Substitutions in a minibinder against a bacterial DUF4258 protein

This site on the bacterial DUF4258 domain-containing protein posed a mixed chemical problem. An exposed strand edge offered backbone hydrogen bonds, while the helices beside it placed nonpolar side chains among charged ones. A 64-residue minibinder had to complement both surfaces.

Target sequence: MRCREVKFSGHALRRMFERRISVDDVLAVVASGEVITEYPEDAPFPSYLILGFVRSLPIHVVVAKDKLSETCLTITAYPPDPAQWNVDFKTRRTP

Starting binder sequence: MSERERRRERIRRVLERIVEEHKKNGPFPVVVTAMRGGVEVELIFVPKESEIEEFADILVEVLQ

Predicted starting complex, target first:
């Protein structure tokens, strides 16, 4: 995904810090990761769940993107929970 | 004291002054911008006193 600018709120930064996910980690996932889910009805901009790997660990990043300015807003970043995600880290486990 | 620790300490003191200003004049967003690998990064936050050390750690990394 192409972002000219990436924004981080204090809330997102605190969660990332607790999870040992750096700003550079998020930038790498957004730049080179795979979009695995889209949320086109999200406001104010559509959002995307992106899977990437940093230091061989899976990372999920959710960004909202203003396609006109190519500004990406970081909503959240976390390591996918294996109790909720299949071994590919792309599909949720079914009950 | 390492160079990173000196930068972190300067950042921490700035954050302390910001928190004191918030106490006097009410909270306001702090905006930090940097270029990281050709991408503009913008951090927007309202620091609380309890968050000073956490934001100092975050900012010393971003503002290298």
């Amino acid at each position: 995904m192409r972002c000219r600018e990436v924004k981080f709120s204090g809330h997102a930064l605190r969660r990332m810090f607790e999870r040992r996910i750096s700003v550079d980690d998020v930038l790498a996932v957004v730049a080179s990761g795979e979009v695995i889910t889209e949320y086109p009805e999200d406001a104010p901009f559509p959002s995307y769940l992106i899977l990437g790997f940093v230091r061989s660990l899976p990372i999920h990043v959710v960004v909202a993107k203003d396609k006109l300015s190519e500004t990406c807003l970081t909503i959240t970043a976390y390591p996918p929970d294996p109790a909720q995600w299949n071994v590919d880290f792309k599909t949720r486990r079914t009950p | 004291m390492s160079e990173r620790e000196r930068r972190r300490e300067r950042i921490r003191r700035v954050l302390e002054r910001i928190v004191e200003e918030h106490k006097k004049n009410g909270p306001f967003p702090v905006v930090v911008t940097a270029m990281r690998g050709g991408v503009e990064v913008e951090l927007i936050f309202v620091p609380k006193e309890s968050e000073i050390e956490e934001f100092a750690d975050i900012l010393v990394e971003v503002l290298q």

The structures and binding outcomes described here were all predicted by computation, not measured. In the starting design, the binder's second strand paired with the target's backbone between R4 and G10, and its second helix lay against target L13, R14 and F17. Each variant was compared with the template, meaning the best design up to that point.

1. The complex between the target and the E54K/F55K variant was predicted to be far weaker than that of the starting template. Binder E54 had rested against target R14 and F17, and F55 against G10 and L13. The variant could not be placed reliably, so its contacts were unknown. Two lysines near R14 could bring repulsion as well as poorer packing, but their effects were not separated.

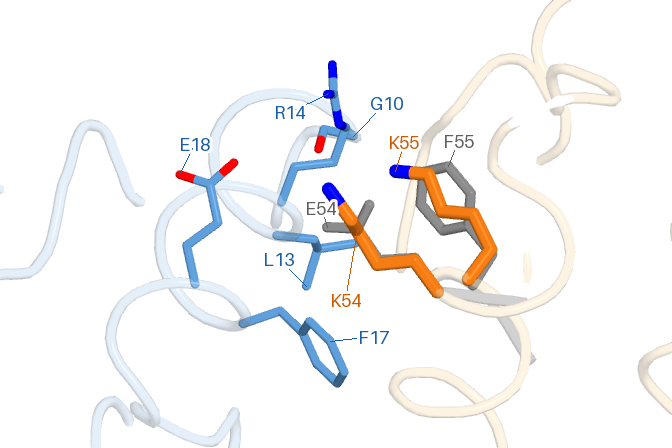
E54K and F55K laid onto the earlier design's pose, with old side chains in gray, new ones in orange and target G10, L13, R14, F17 and E18 in blue. In every panel, a dashed line is a polar contact in that particular model; some don't hold up in repeat predictions, and the text doesn't count them.

2. The L43W/F55H variant showed much poorer predicted binding. Both original residues had touched target L13, and again no dependable arrangement of the complex emerged. Tryptophan may have crowded this patch, or the more polar histidine may have covered it badly.

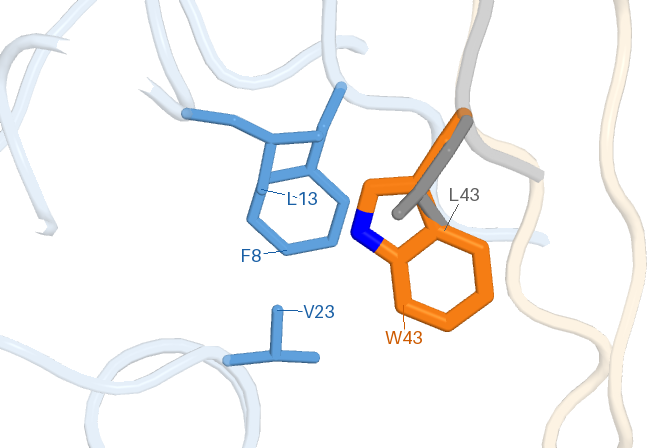
L43W with target F8, L13 and V23.

3. F55T likely disfavored complex formation. The phenylalanine had reached target G10 and L13, whereas threonine made no lasting contact. Binder I58 picked up target R14, but this apparently did not make up for losing the broad nonpolar ring.

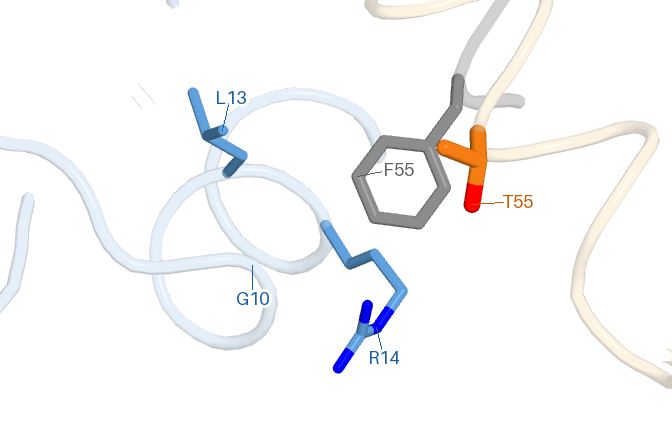
F55T with target G10, L13 and R14.

4. The G37M variant was predicted to bind the target more tightly than the template did. The loop glycine had made no stable contact, while methionine reached target D24, L27 and A28. Binder R36 gave up L27, and F55 gained R14. The long, flexible side chain probably helped by covering more of this helical surface, and the variant became the template.

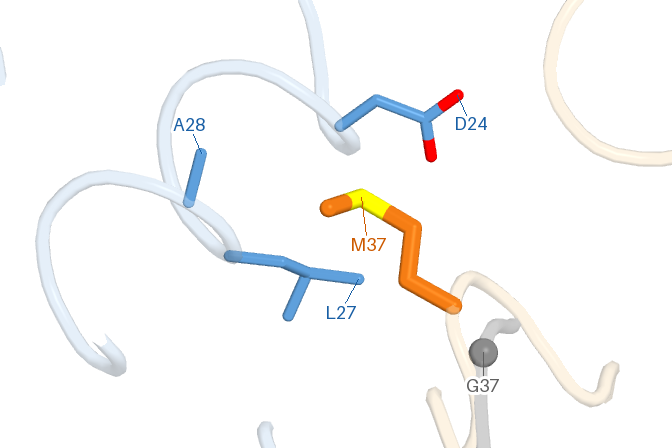
G37M with target D24, L27 and A28.

5. The L43I variant showed essentially unchanged binding in the prediction. In the binder's second strand, leucine had touched target F8 and L13, and isoleucine kept only L13. New contacts from binder V39 to target L27 and from E54 to R14 may have offset the loss. Leucine was retained.

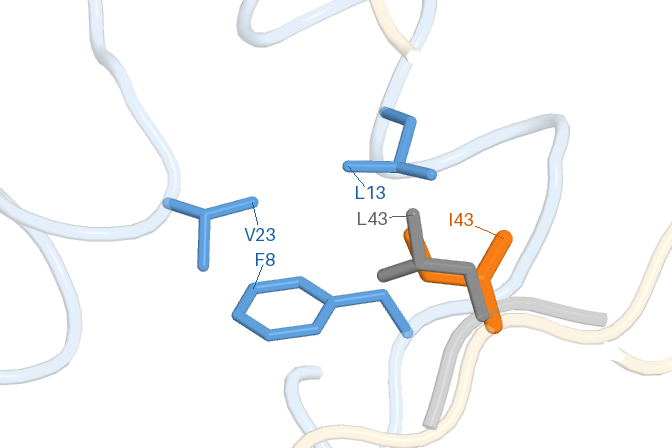
L43I with target F8, L13 and V23.

6. M37K with E42L likely disfavored complex formation. Lysine kept the contact with target D24 but lost nonpolar L27 and A28, a surface ill suited to a charged group. Leucine preserved the backbone bonds to target V6 and F8 and still touched K7, though without the salt bridge. The cost could not be assigned to either substitution alone.

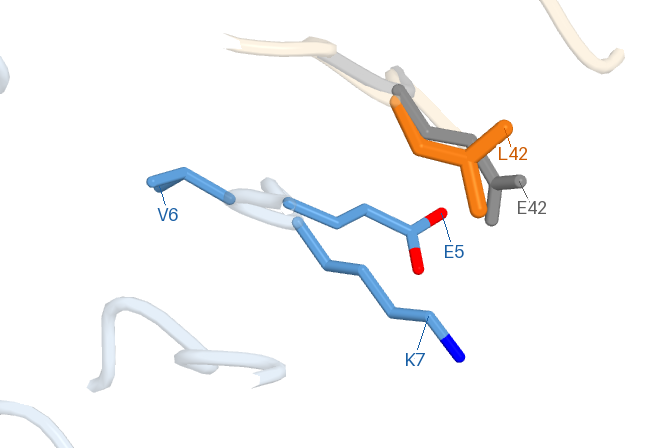
E42L with target E5, V6 and K7.

7. The modelled complex with the F55S variant was far weaker than that of the template. The ring had lain against target G10 and R14, but serine found no consistent partner, and neighboring binder E54 lost its salt bridge to R14. As with threonine, a small polar side chain seemed unable to fill the space.

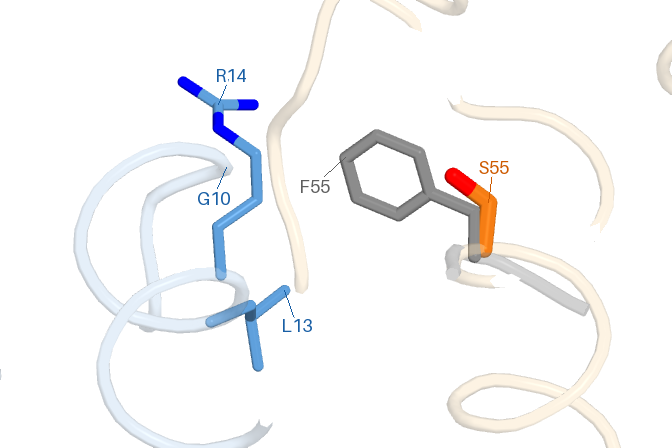
F55S with target G10, L13 and R14.

8. The V39L/I58N variant showed poorer computed binding. Valine in the strand had contacted target E5, whereas leucine only grazed C3, R4, V6 and L27. In the helix, asparagine kept isoleucine's contact with target F17 but lost L13. A polar amide on this hydrophobic patch was a plausible liability, although V39L may have contributed.

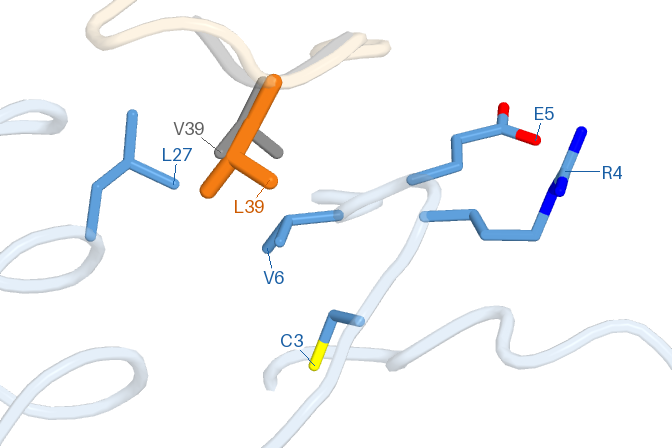
V39L with target C3, R4, E5, V6 and L27.

9. E42D with I44A likely hindered complex formation. The shorter aspartate lost the salt bridge to target K7 while staying near the negative E5. Alanine touched K7 and kept the backbone bond to F8, but not the one to G10. Binder F45 gained target S9, G10 and L13 as L43 lost F8 and L13, suggesting that the pair had shifted the strand's seating.

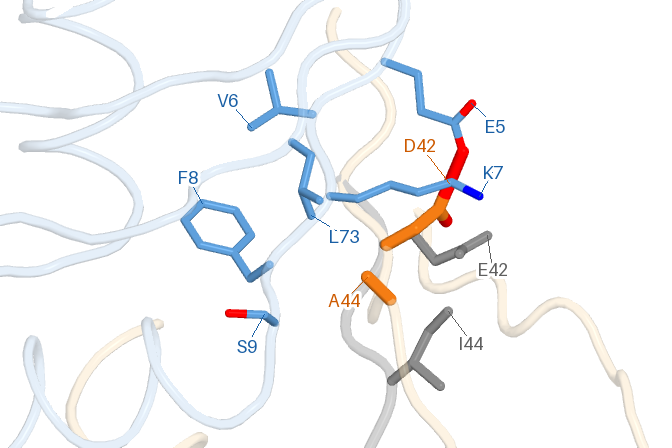
E42D and I44A with target E5, V6, K7, F8 and S9.

10. The E40H variant was predicted to bind about as tightly as the template. Histidine still lay against target E5, without glutamate's like charge, and a backbone bond to R4 joined the one to V6. These apparent gains did not explain the level outcome, and the substitution was not kept.

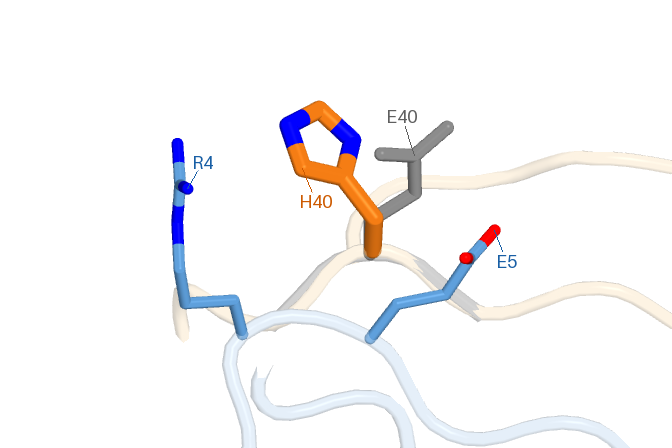
E40H with target R4 and E5.

11. The D57L/I58M variant showed about the same predicted binding. Both helix positions kept their target partners, F17 for residue 57 and both L13 and F17 for residue 58. Methionine presumably supplied nonpolar surface much as isoleucine had. The template stayed as it was.

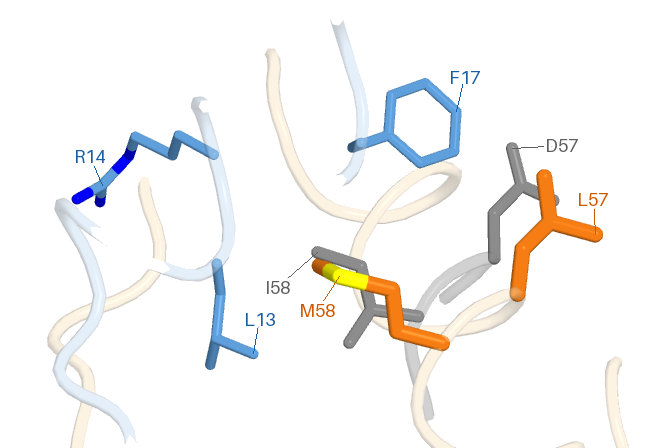
D57L and I58M with target L13, R14 and F17.

12. E40P with E42T likely favored complex formation. Both glutamates had sat near target E5, and their neutral replacements kept the backbone bonds, P40 to V6 and T42 to V6 and F8. The salt bridge to target K7 was lost, so it was not essential. Reduced repulsion, threonine's preference for strands and proline's rigidity could each have helped. Both substitutions joined G37M in the template.

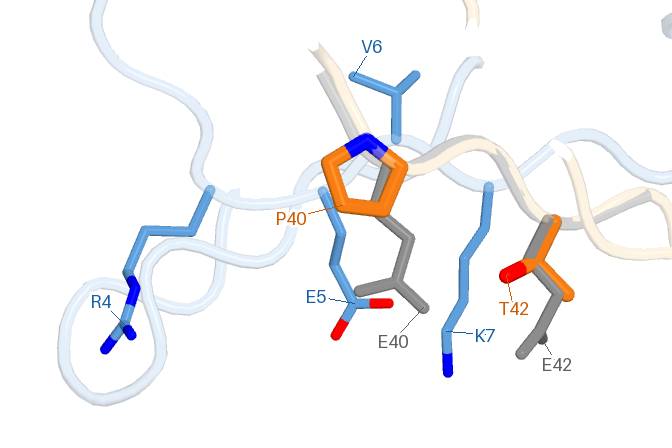
E40P and E42T with target R4, E5, V6 and K7.

13. The complex with the E54M variant was computed to be tighter than that of the template. Glutamate had formed a salt bridge with target R14 but also lay near E18. Methionine stayed against R14 and F17 without the charge, which probably suited the aromatic ring and relieved repulsion. Binder V46 also gained a backbone hydrogen bond to R14, while F55 lost G10 and R14. E54M was carried forward.

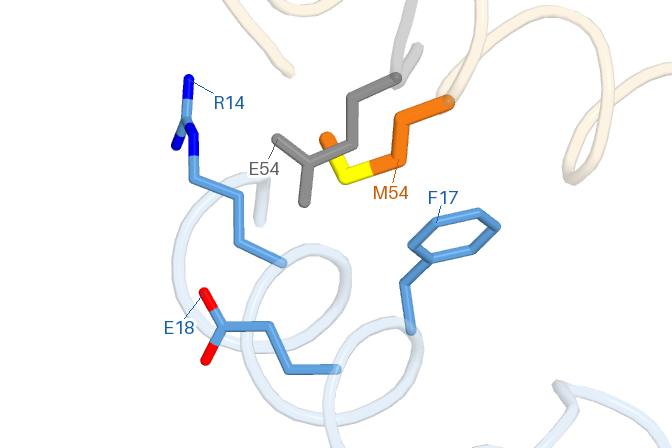
E54M with target R14, F17 and E18.

14. The F45S/I58V variant showed poorer modelled binding. Strand position 45 made only glancing contact before and after. Valine, one carbon smaller than isoleucine, scarcely reached target L13 and F17, and binder F55 also lost L13. Thinner coverage of this patch was a likely cause, though removal of the F45 ring could have shared in it.

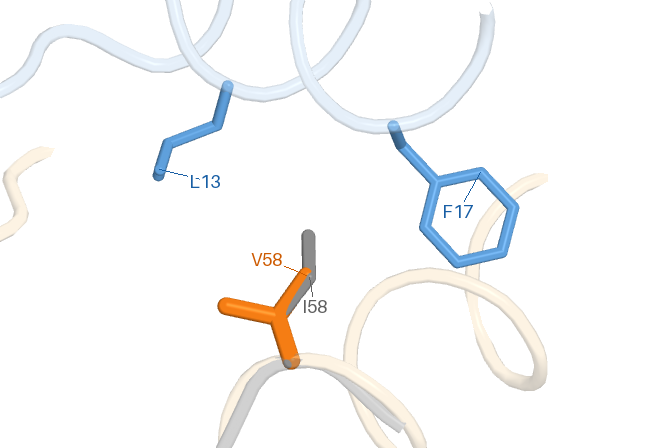
I58V with target L13 and F17.

15. F55D likely disfavored complex formation. Aspartate exchanged the ring's contact with target L13 for a salt bridge to R14, while binder E51 lost its own bridge to that arginine. The variant thus seemed to give up nonpolar packing merely to relocate an ion pair.

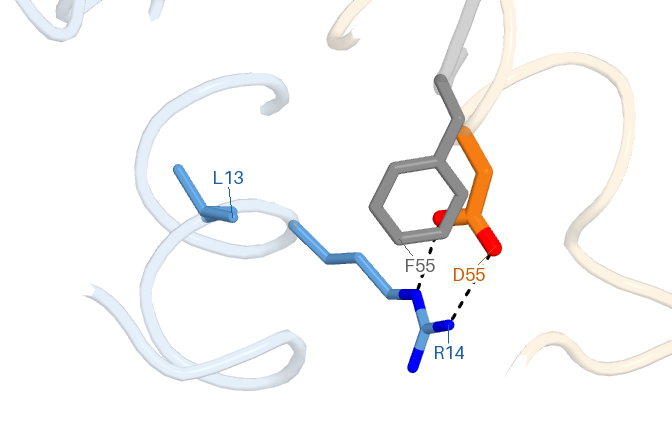
F55D with target L13 and R14.

16. The I44K variant was expected to bind about as tightly as the template. Lysine made the same backbone bonds to target F8 and G10 as isoleucine, suggesting that this strand position worked mainly through its main chain. Isoleucine was retained.

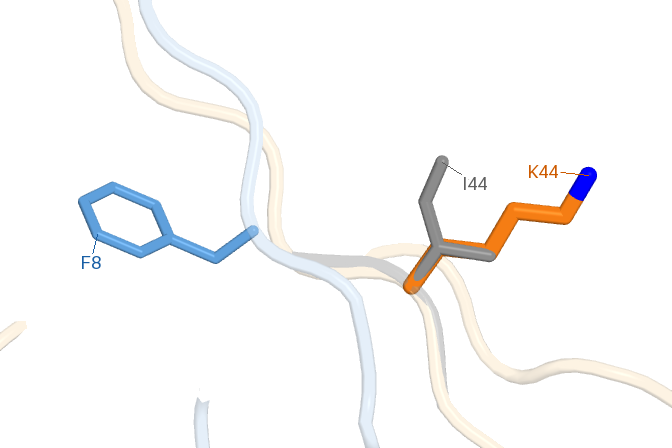
I44K with target F8.

17. The F55Y variant showed essentially unchanged predicted binding. Phenylalanine had rested on target L13, and tyrosine only brushed G10 and L13, so direct contact did not fully explain the tolerance. The similar ring may have preserved the bulk needed to seat the helix. Tyrosine was not adopted.

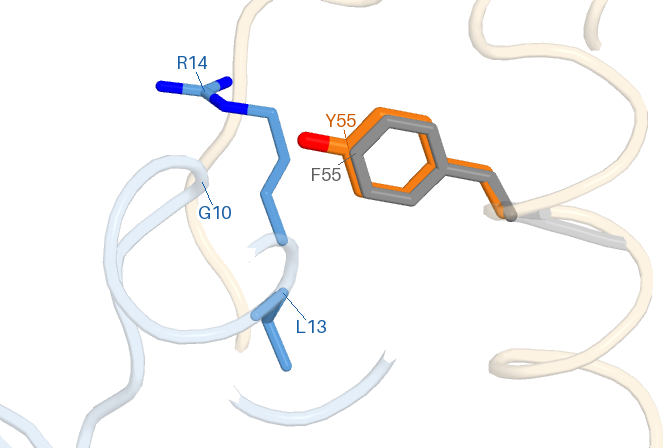
F55Y with target G10, L13 and R14.

The best design overall was variant 13, carrying G37M, E40P, E42T and E54M. Its predicted binding was far better than that of the starting design, and its interface was modelled with confidence.

Final binder sequence: MSERERRRERIRRVLERIVEEHKKNGPFPVVVTAMRMGVPVTLIFVPKESEIEMFADILVEVLQ

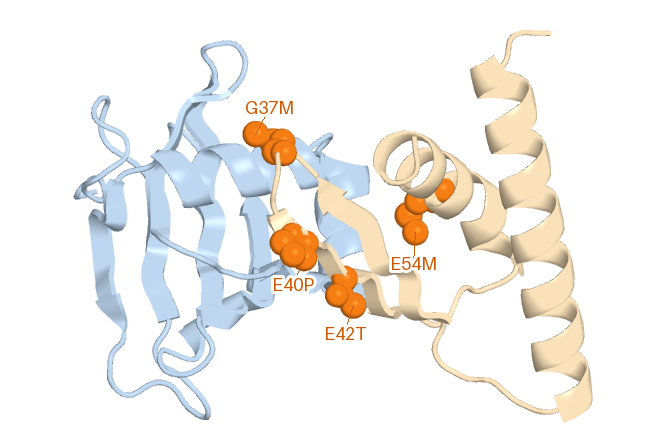
The whole final complex, with the target in pale blue, the binder in pale orange and side chains that differ from the start as orange spheres.

The predictions favored a binder strand whose positions 40, 42 and 44 bonded to the backbone of target V6, F8 and G10, with nonpolar V41 and L43 covering F8, L13 and L27. Near target E5, proline and threonine together did better than two glutamates, although removing the charge at 40 alone brought no gain. In the binder's loop, methionine at 37 suited target L27 and A28, beside the salt bridge from R36 to target D24.

On the binder's helix, the predictions favored nonpolar coverage of target L13, R14 and F17, with methionine at 54, phenylalanine or tyrosine at 55, and isoleucine or probably methionine at 58, while E51 paired with R14. They argued most clearly against small polar or acidic residues at 55. Lysine at 37, 54 or 55, histidine at 55, tryptophan at 43 and a smaller or polar residue at 58 also looked best avoided, though each was seen only alongside another substitution.